# Editing a nanobody against a Syntrophomonadaceae phosphoesterase

Target, a phosphoesterase from Syntrophomonadaceae: MKIAVTGDTHGQVDKILKAIKKQQVDVIIFTGDYVRDARFLEEKLQLPVFSVAGNCDARGEEQQERQIELAQKKFFVTHGHRLYVKRGLQSLYYRAQEVEAQVAIFGHTHTPFCQEVEGIWLINPGSPTYPRGLNPKETYVIINVENNRIFPMVLSLN

Starting nanobody, numbered sequentially along the chain: EVQLQASGGGFVQPGGSLRLSCAASGATLIVLASGWFRQAPGKEREFVSAIEDAFFPFHYYADSVKGRFTISRDNSKNTVYLQMNSLRAEDTATYYCAWEFVDDSDDSSIYWGQGTQVTVSS

Predicted structure:
């Protein structure tokens, strides 16, 4: 199974749409900001899109968190603002551990992160259009799940 | 207010070593990242190395410096270091440190040092 992960598009979707189309993925996970961008991707690509609301999305527009099973792996998905991910990932990790997820997907920072920490993958796709941080790069993530193993990869749009 | 003091530059022969340091003072904020950039005459500023603070500190390097440069940080001194080994003429540049902090309002800001010159020549 091949999963595309993106978010924090903030109304600019052309680059990420083209990039995901070339990857020929099975499903998209979208971390919020803006949920309407996830709906646009779903319409244009005709693929399942699992989205969560970000801090810039209207109240009630989408779920704040999701627990999703894909290829027999449990994914915890959040935008991360309510878990204070700009200050560190401890609350995210403990929340993922609490729900027994193998993968925790978050956004909000506009900075990619992709590391396995004590048996749980913590994955932030960054932003394909509005990157932040010391060395900002336009990014997204591809996750391959094969033979009961998880293979995430951060890809640059630059 | 945050102030950054970079030091450790100088003249060195090819194959030599230098250690840069950058101390942050006046910082009462949470560190998100600290790193080094460089700018050679007539070129744009380019990324060299950074430590990104997330679950634990992660170390990143530009391809041109991997295996030759090592970034480190002493949190008790609020100082980031760049150990530069096997220096080459193309490493000649002004080296700038940068620190990213998050404030109580969950907003982040990047602060830049004044730069220190590294010259690699015979």
């Amino acid at each position: 199974m091949k999963i595309a992960v993106t978010g924090d598009t903030h109304g600019q979707v052309d680059k990420i749409l083209k990039a995901i189309k070339k990857q020929q993925v099975d499903v998209i996970i979208f971390t919020g900001d803006y949920v309407r961008d996830a709906r646009f991707l779903e319409e244009k690509l005709q693929l399942p899109v699992f989205s969560v609301a970000g801090n810039c999305d209207a109240r009630g527009e989408e779920q704040q968190e999701r627990q999703i099973e894909l290829a027999q792996k449990k994914f915890f998905v959040t935008h991360g603002h309510r878990l204070y991910v700009k200050r560190g990932l401890q609350s995210l990790y403990y929340r993922a551990q609490e729900v027994e997820a193998q993968v925790a997907i978050f956004g909000h920072t506009h900075t990619p992160f992709c590391q396995e920490v004590e048996g749980i993958w913590l994955i932030n796709p960054g932003s394909p259009t509005y990157p932040r941080g010391l060395n900002p790069k336009e990014t997204y993530v591809i996750i391959n799940v094969e033979n009961n193993r998880i293979f995430p990869m951060v890809l640059s749009l630059n | 207010e945050v102030q950054l003091q970079a030091s450790g530059g100088g003249f060195v022969q090819p194959g030599g070593s230098l250690r840069l340091s950058c101390a942050a003072s006046g910082a009462t904020l949470i560190v998100l990242a600290s790193g080094w950039f460089r700018q050679a005459p007539g070129k744009e500023r380019e990324f060299v190395s950074a430590i990104e603070d997330a679950f634990f500190p992660f170390h990143y390097y530009a391809d041109s410096v991997k295996g030759r440069f090592t970034i480190s940080r002493d949190n008790s001194k609020n100082t980031v270091y760049l150990q530069m080994n096997s220096l080459r003429a193309e490493d000649t540049a002004t080296y700038y440190c940068a620190w990213e902090f998050v404030d109580d309002s969950d907003d982040s800001s990047i602060y830049w040092g004044q730069g220190t010159q590294v010259t690699v020549s015979s």

All structures and binding effects here are computed, and would need confirming by experiment.

## D104G

The starting design is the first baseline. Its Asp104, in CDR3, forms a backbone hydrogen bond with target Arg87. With glycine there, predicted binding is essentially unchanged. Gly104 holds no steady contact, and the binder's Asp103 and Asp106 lose their hydrogen bond and salt bridge to Arg87. Asp106 instead bonds to target His108, which may compensate. Asp104 stays.

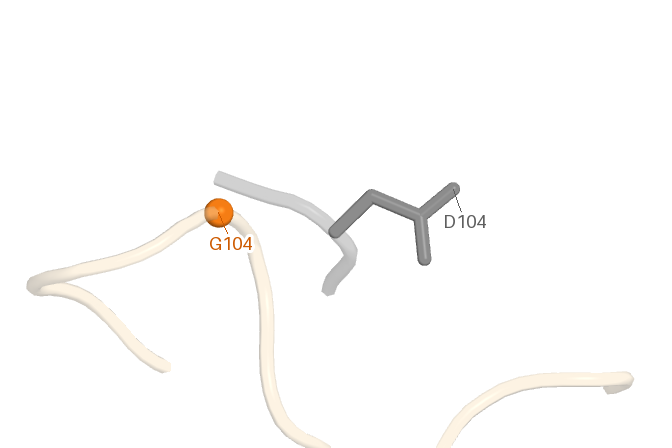
D104G, with the old binder laid onto the new pose and no target residue near enough to draw; in close-ups, old side chains are gray, new ones orange and target residues blue. The close-ups each come from a single predicted structure, whose polar contacts are dashed; the text counts only contacts that most of the models share.

## D104Y

Tyrosine now replaces the same aspartate, with its backbone bond to target Arg87. This variant scores level with the baseline and is not kept. Tyr104 preserves that bond, though the binder's Asp103 loses its own. Since aspartate, glycine and tyrosine fare alike, this side chain probably contributes little.

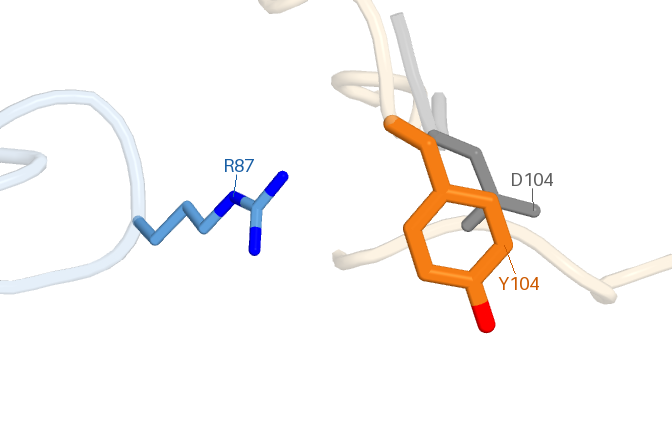
D104Y beside target Arg87.

## I30K

Ile30, in CDR1, rests against target Arg87. Changing it to lysine is predicted to strengthen binding. Lys30 still lies along the arginine and adds a hydrogen bond to its backbone, while the binder's Phe55 gains a backbone bond with target Gln90. Pairing two positive residues looks unpromising, but lysine's long chain can plausibly supply packing while its amine reaches a carbonyl. I30K enters the baseline.

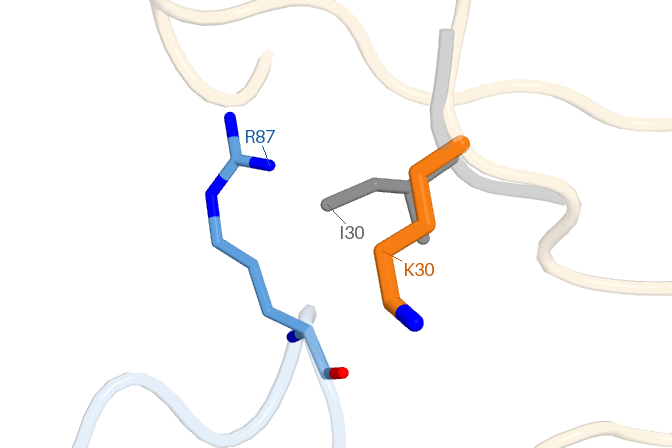
I30K with target Arg87.

## E100G

Glu100, in CDR3, leans on target Leu134 and is here replaced by glycine. The predicted effect is strongly negative. Gly100 only grazes the leucine, and closer contact between the binder's Phe56 and target Val117 does not make up for it. Glutamate's methylenes probably help cover Leu134, and glycine may also loosen the loop. Glu100 is retained.

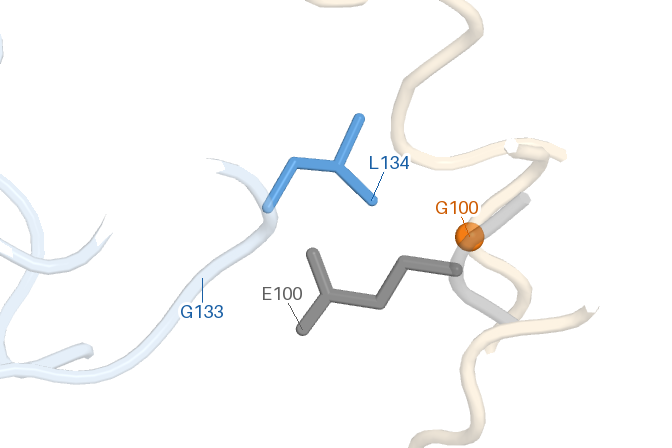
E100G near target Gly133 and Leu134.

## D103Y

This edit puts tyrosine in place of CDR3's Asp103, which has a backbone hydrogen bond with target Arg87. The variant scores below the baseline and is dropped. Tyr103 finds no lasting partner, and the salt bridge from the binder's Asp106 to Arg87 disappears. A small acidic residue may suit this positive patch better than a bulky ring does.

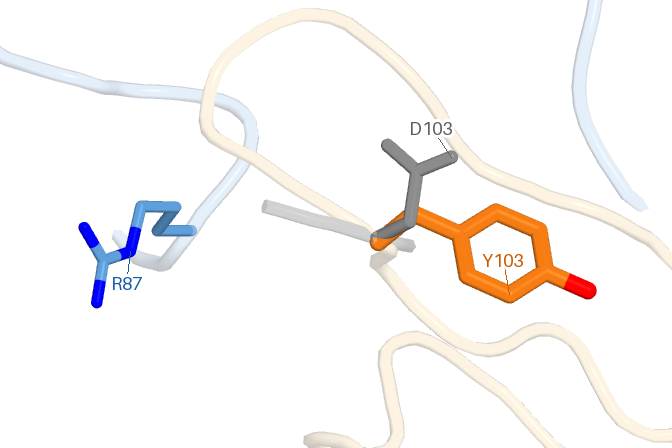
D103Y and target Arg87.

## A54M

Ala54, in CDR2, sits against target Leu89 and Phe113. Lengthening it to methionine is computed to be neutral. Met54 keeps both contacts and adds a main-chain hydrogen bond with Leu89. Elsewhere, the binder's Phe56 closes on target Val117 and Asp106 shifts its packing from target Lys86 to Arg87, but Phe55 loses its bond with target Gln90. Gains and losses seem to cancel, and alanine stays.

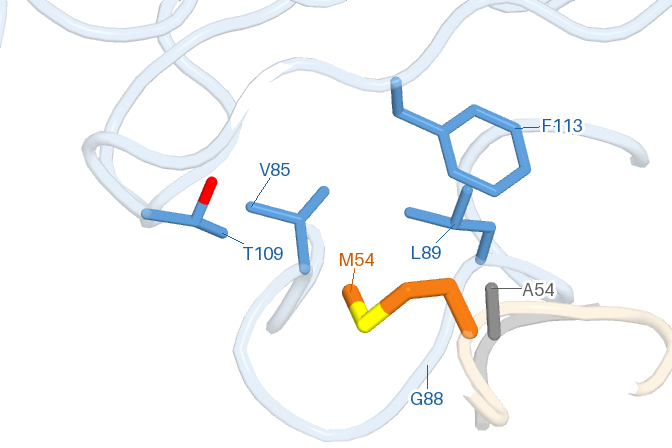
A54M among target Val85, Gly88, Leu89, Thr109 and Phe113.

## D106Y

Asp106, in CDR3, lies against target Lys86, makes a backbone hydrogen bond with it and forms a salt bridge with Arg87. Substituting tyrosine is computed to be unfavorable. The ring settles against target Tyr84 and Arg87, but both polar links are gone. Beside two basic residues, a negative charge is apparently worth more than aromatic surface, and the baseline keeps Asp106.

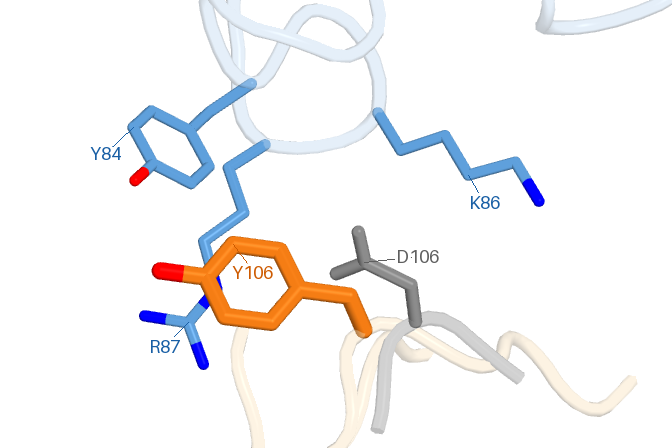
D106Y with target Tyr84, Lys86 and Arg87.

## I110P

Ile110, late in CDR3, covers target Gly133 and Leu134. Proline at this position is predicted to weaken binding severely, and is rejected. The complex can no longer be modelled reliably, so there are no new contacts to read. Proline shortens the hydrophobic reach, removes a backbone NH and restricts the main chain, any of which could be responsible.

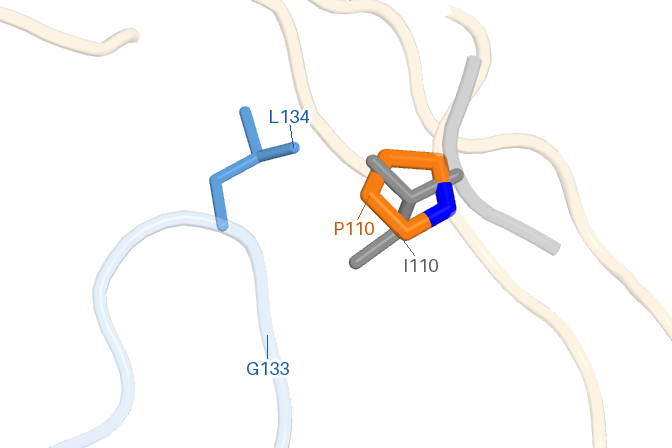
I110P next to target Gly133 and Leu134.

## G35M

Gly35, at the end of CDR1, just brushes target Leu134. The methionine variant scores far below the baseline and is discarded. No dependable binding geometry emerges. One possibility is that the space left by glycine accommodates Leu134 or nearby binder side chains, which methionine would crowd.

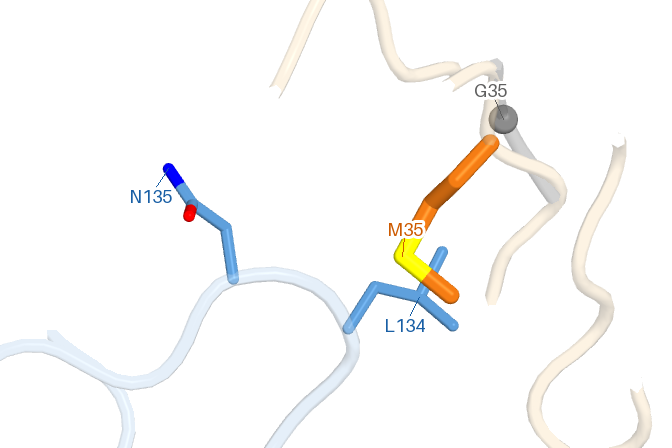
G35M laid onto the earlier design's pose, with target Leu134 and Asn135.

## F56Y

In the baseline, Phe56 of CDR2 makes only glancing contact with target Val117. Tyrosine adds a hydroxyl to the ring, and the predicted effect is positive. Tyr56 lightly touches target Glu116 and Val117, and the binder's Asp106 gains packing against target Arg87. These contacts do not clearly explain the gain, although a more polar ring may suit the edge of an interface. F56Y joins I30K in the baseline.

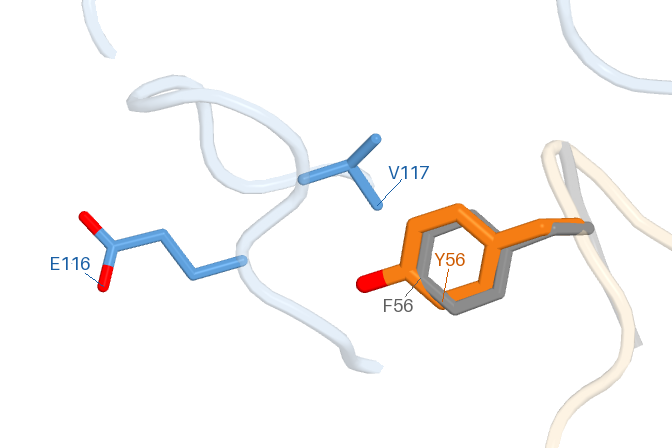
F56Y alongside target Glu116 and Val117.

## F55Y

Phe55, in CDR2, nestles among target Leu89, Gln90, Tyr93 and Val117, with a backbone hydrogen bond to Gln90. The same change to tyrosine here is computed to be highly unfavorable. The variant's placement on the target becomes uncertain. This ring is much more enclosed than its neighbor, so a hydroxyl may clash or be buried without a partner. Phe55 remains.

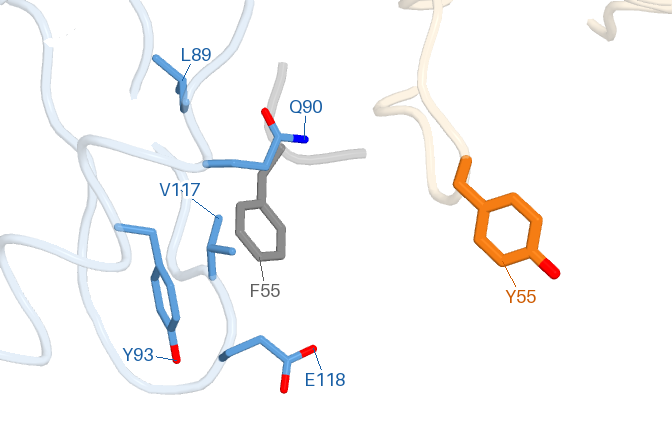
F55Y laid onto the earlier design's pose, with target Leu89, Gln90, Tyr93, Val117 and Glu118.

## Y56D

Tyr56, which skims target Glu116 and Val117, is changed to aspartate. Predicted binding weakens sharply, so tyrosine stays. Asp56 only grazes target Gln115. The binder's Phe55 loses its bond with target Gln90, and Asp106 loses both packing and salt bridge with target Arg87. Repulsion from Glu116 or the loss of the ring, which phenylalanine and tyrosine share, may shift the whole binder.

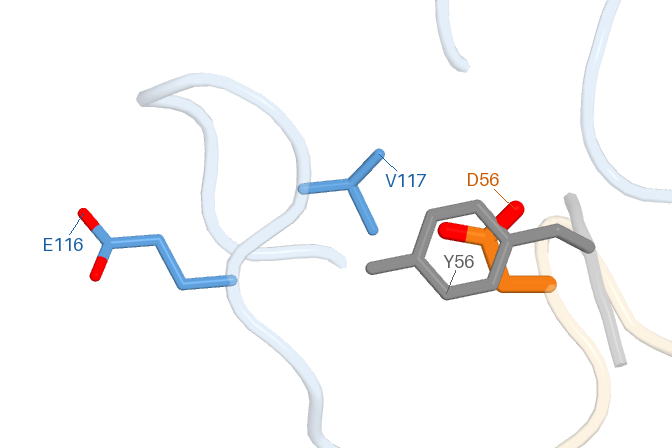
Y56D near target Glu116 and Val117.

## F55L

Leucine now replaces Phe55 in its pocket of target Leu89, Gln90, Tyr93 and Val117. This variant scores far below the baseline and is set aside. As with tyrosine, no trustworthy complex is obtained. Hydrophobicity alone seems insufficient: taken together, the two edits suggest a pocket fitted to a flat, unsubstituted ring.

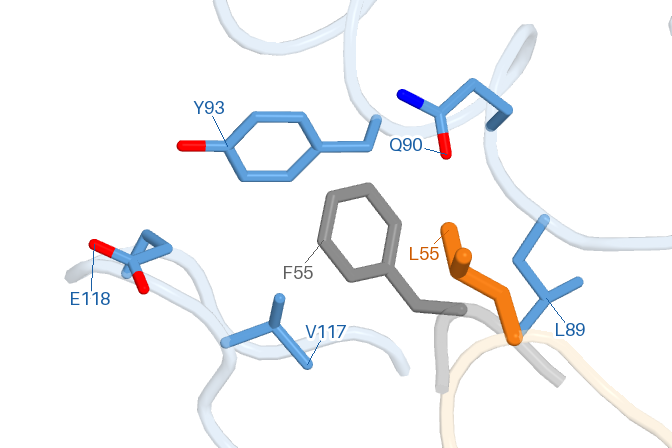
F55L with target Leu89, Gln90, Tyr93, Val117 and Glu118.

## V102I

Val102, in CDR3, falls just short of firm contact with target Lys86 and Arg87. The change to isoleucine is computed to be favorable. Ile102 now presses against both residues. Its extra carbon probably closes a small gap to their aliphatic stems while preserving valine's branched shape. V102I is carried forward.

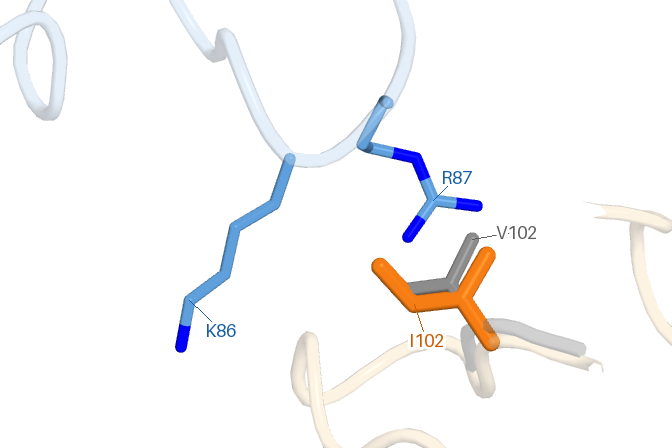
V102I beside target Lys86 and Arg87.

## E52S

Glu52, in CDR2, has only faint contacts with target Thr111, Pro112 and Phe113. Shortening it to serine has a large negative predicted effect. Ser52 makes no stable contact. The binder's Ala54 pulls away from target Leu89 and Phe113, and Phe55 from Leu89, although Tyr56 moves closer to target Val117. Glutamate may therefore help hold CDR2 in position, and it is kept.

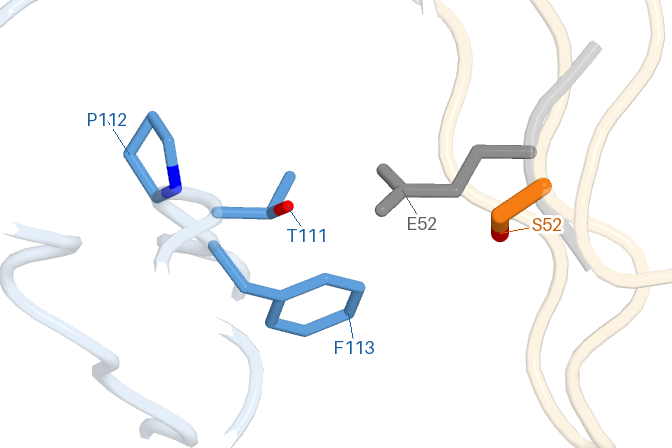
E52S with target Thr111, Pro112 and Phe113.

## The overall best design

The best design carries I30K+F56Y+V102I and scores far above the start, with a confidently modelled interface.

Its sequence: EVQLQASGGGFVQPGGSLRLSCAASGATLKVLASGWFRQAPGKEREFVSAIEDAFYPFHYYADSVKGRFTISRDNSKNTVYLQMNSLRAEDTATYYCAWEFIDDSDDSSIYWGQGTQVTVSS

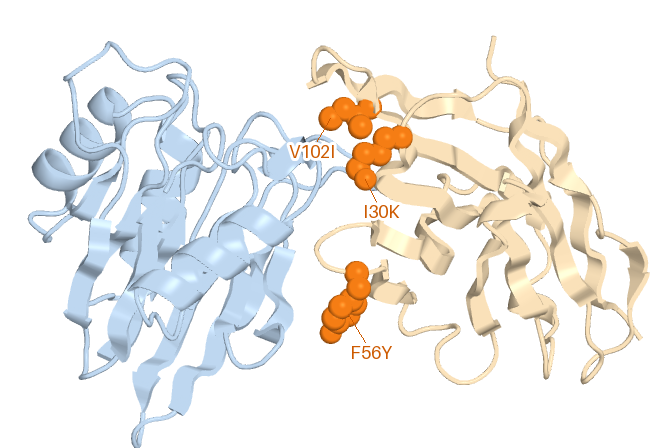
The whole final complex, with the target pale blue, the binder pale orange and the side chains that differ from the start as orange spheres.

## What this target wants from a binder

The predictions favor a binder that engages three patches. At the target's helical Lys86 and Arg87, they favor aliphatic packing from Lys30 and Ile102, together with aspartates at 103 and 106, the latter forming a salt bridge. Tyrosine at either aspartate is unfavorable, whereas position 104 tolerates both glycine and tyrosine.

At the patch around target Leu89, Tyr93 and Val117, they favor phenylalanine at 55 over either tyrosine or leucine. Alanine suffices at 54, and position 56 prefers tyrosine, with aspartate to be avoided. Phe58 and Tyr60, which were not edited, extend the contact to target Phe113 and Gln115.

Around target Leu134 and Asn135, the binder offers Ala33, Glu100, Ile110 and the framework's Phe37 and Phe47. Here the predictions argue against glycine at 100 and proline at 110. They also favor leaving Gly35 and Glu52 alone: both hardly touch the target, yet the edit tried at each carries a heavy predicted cost.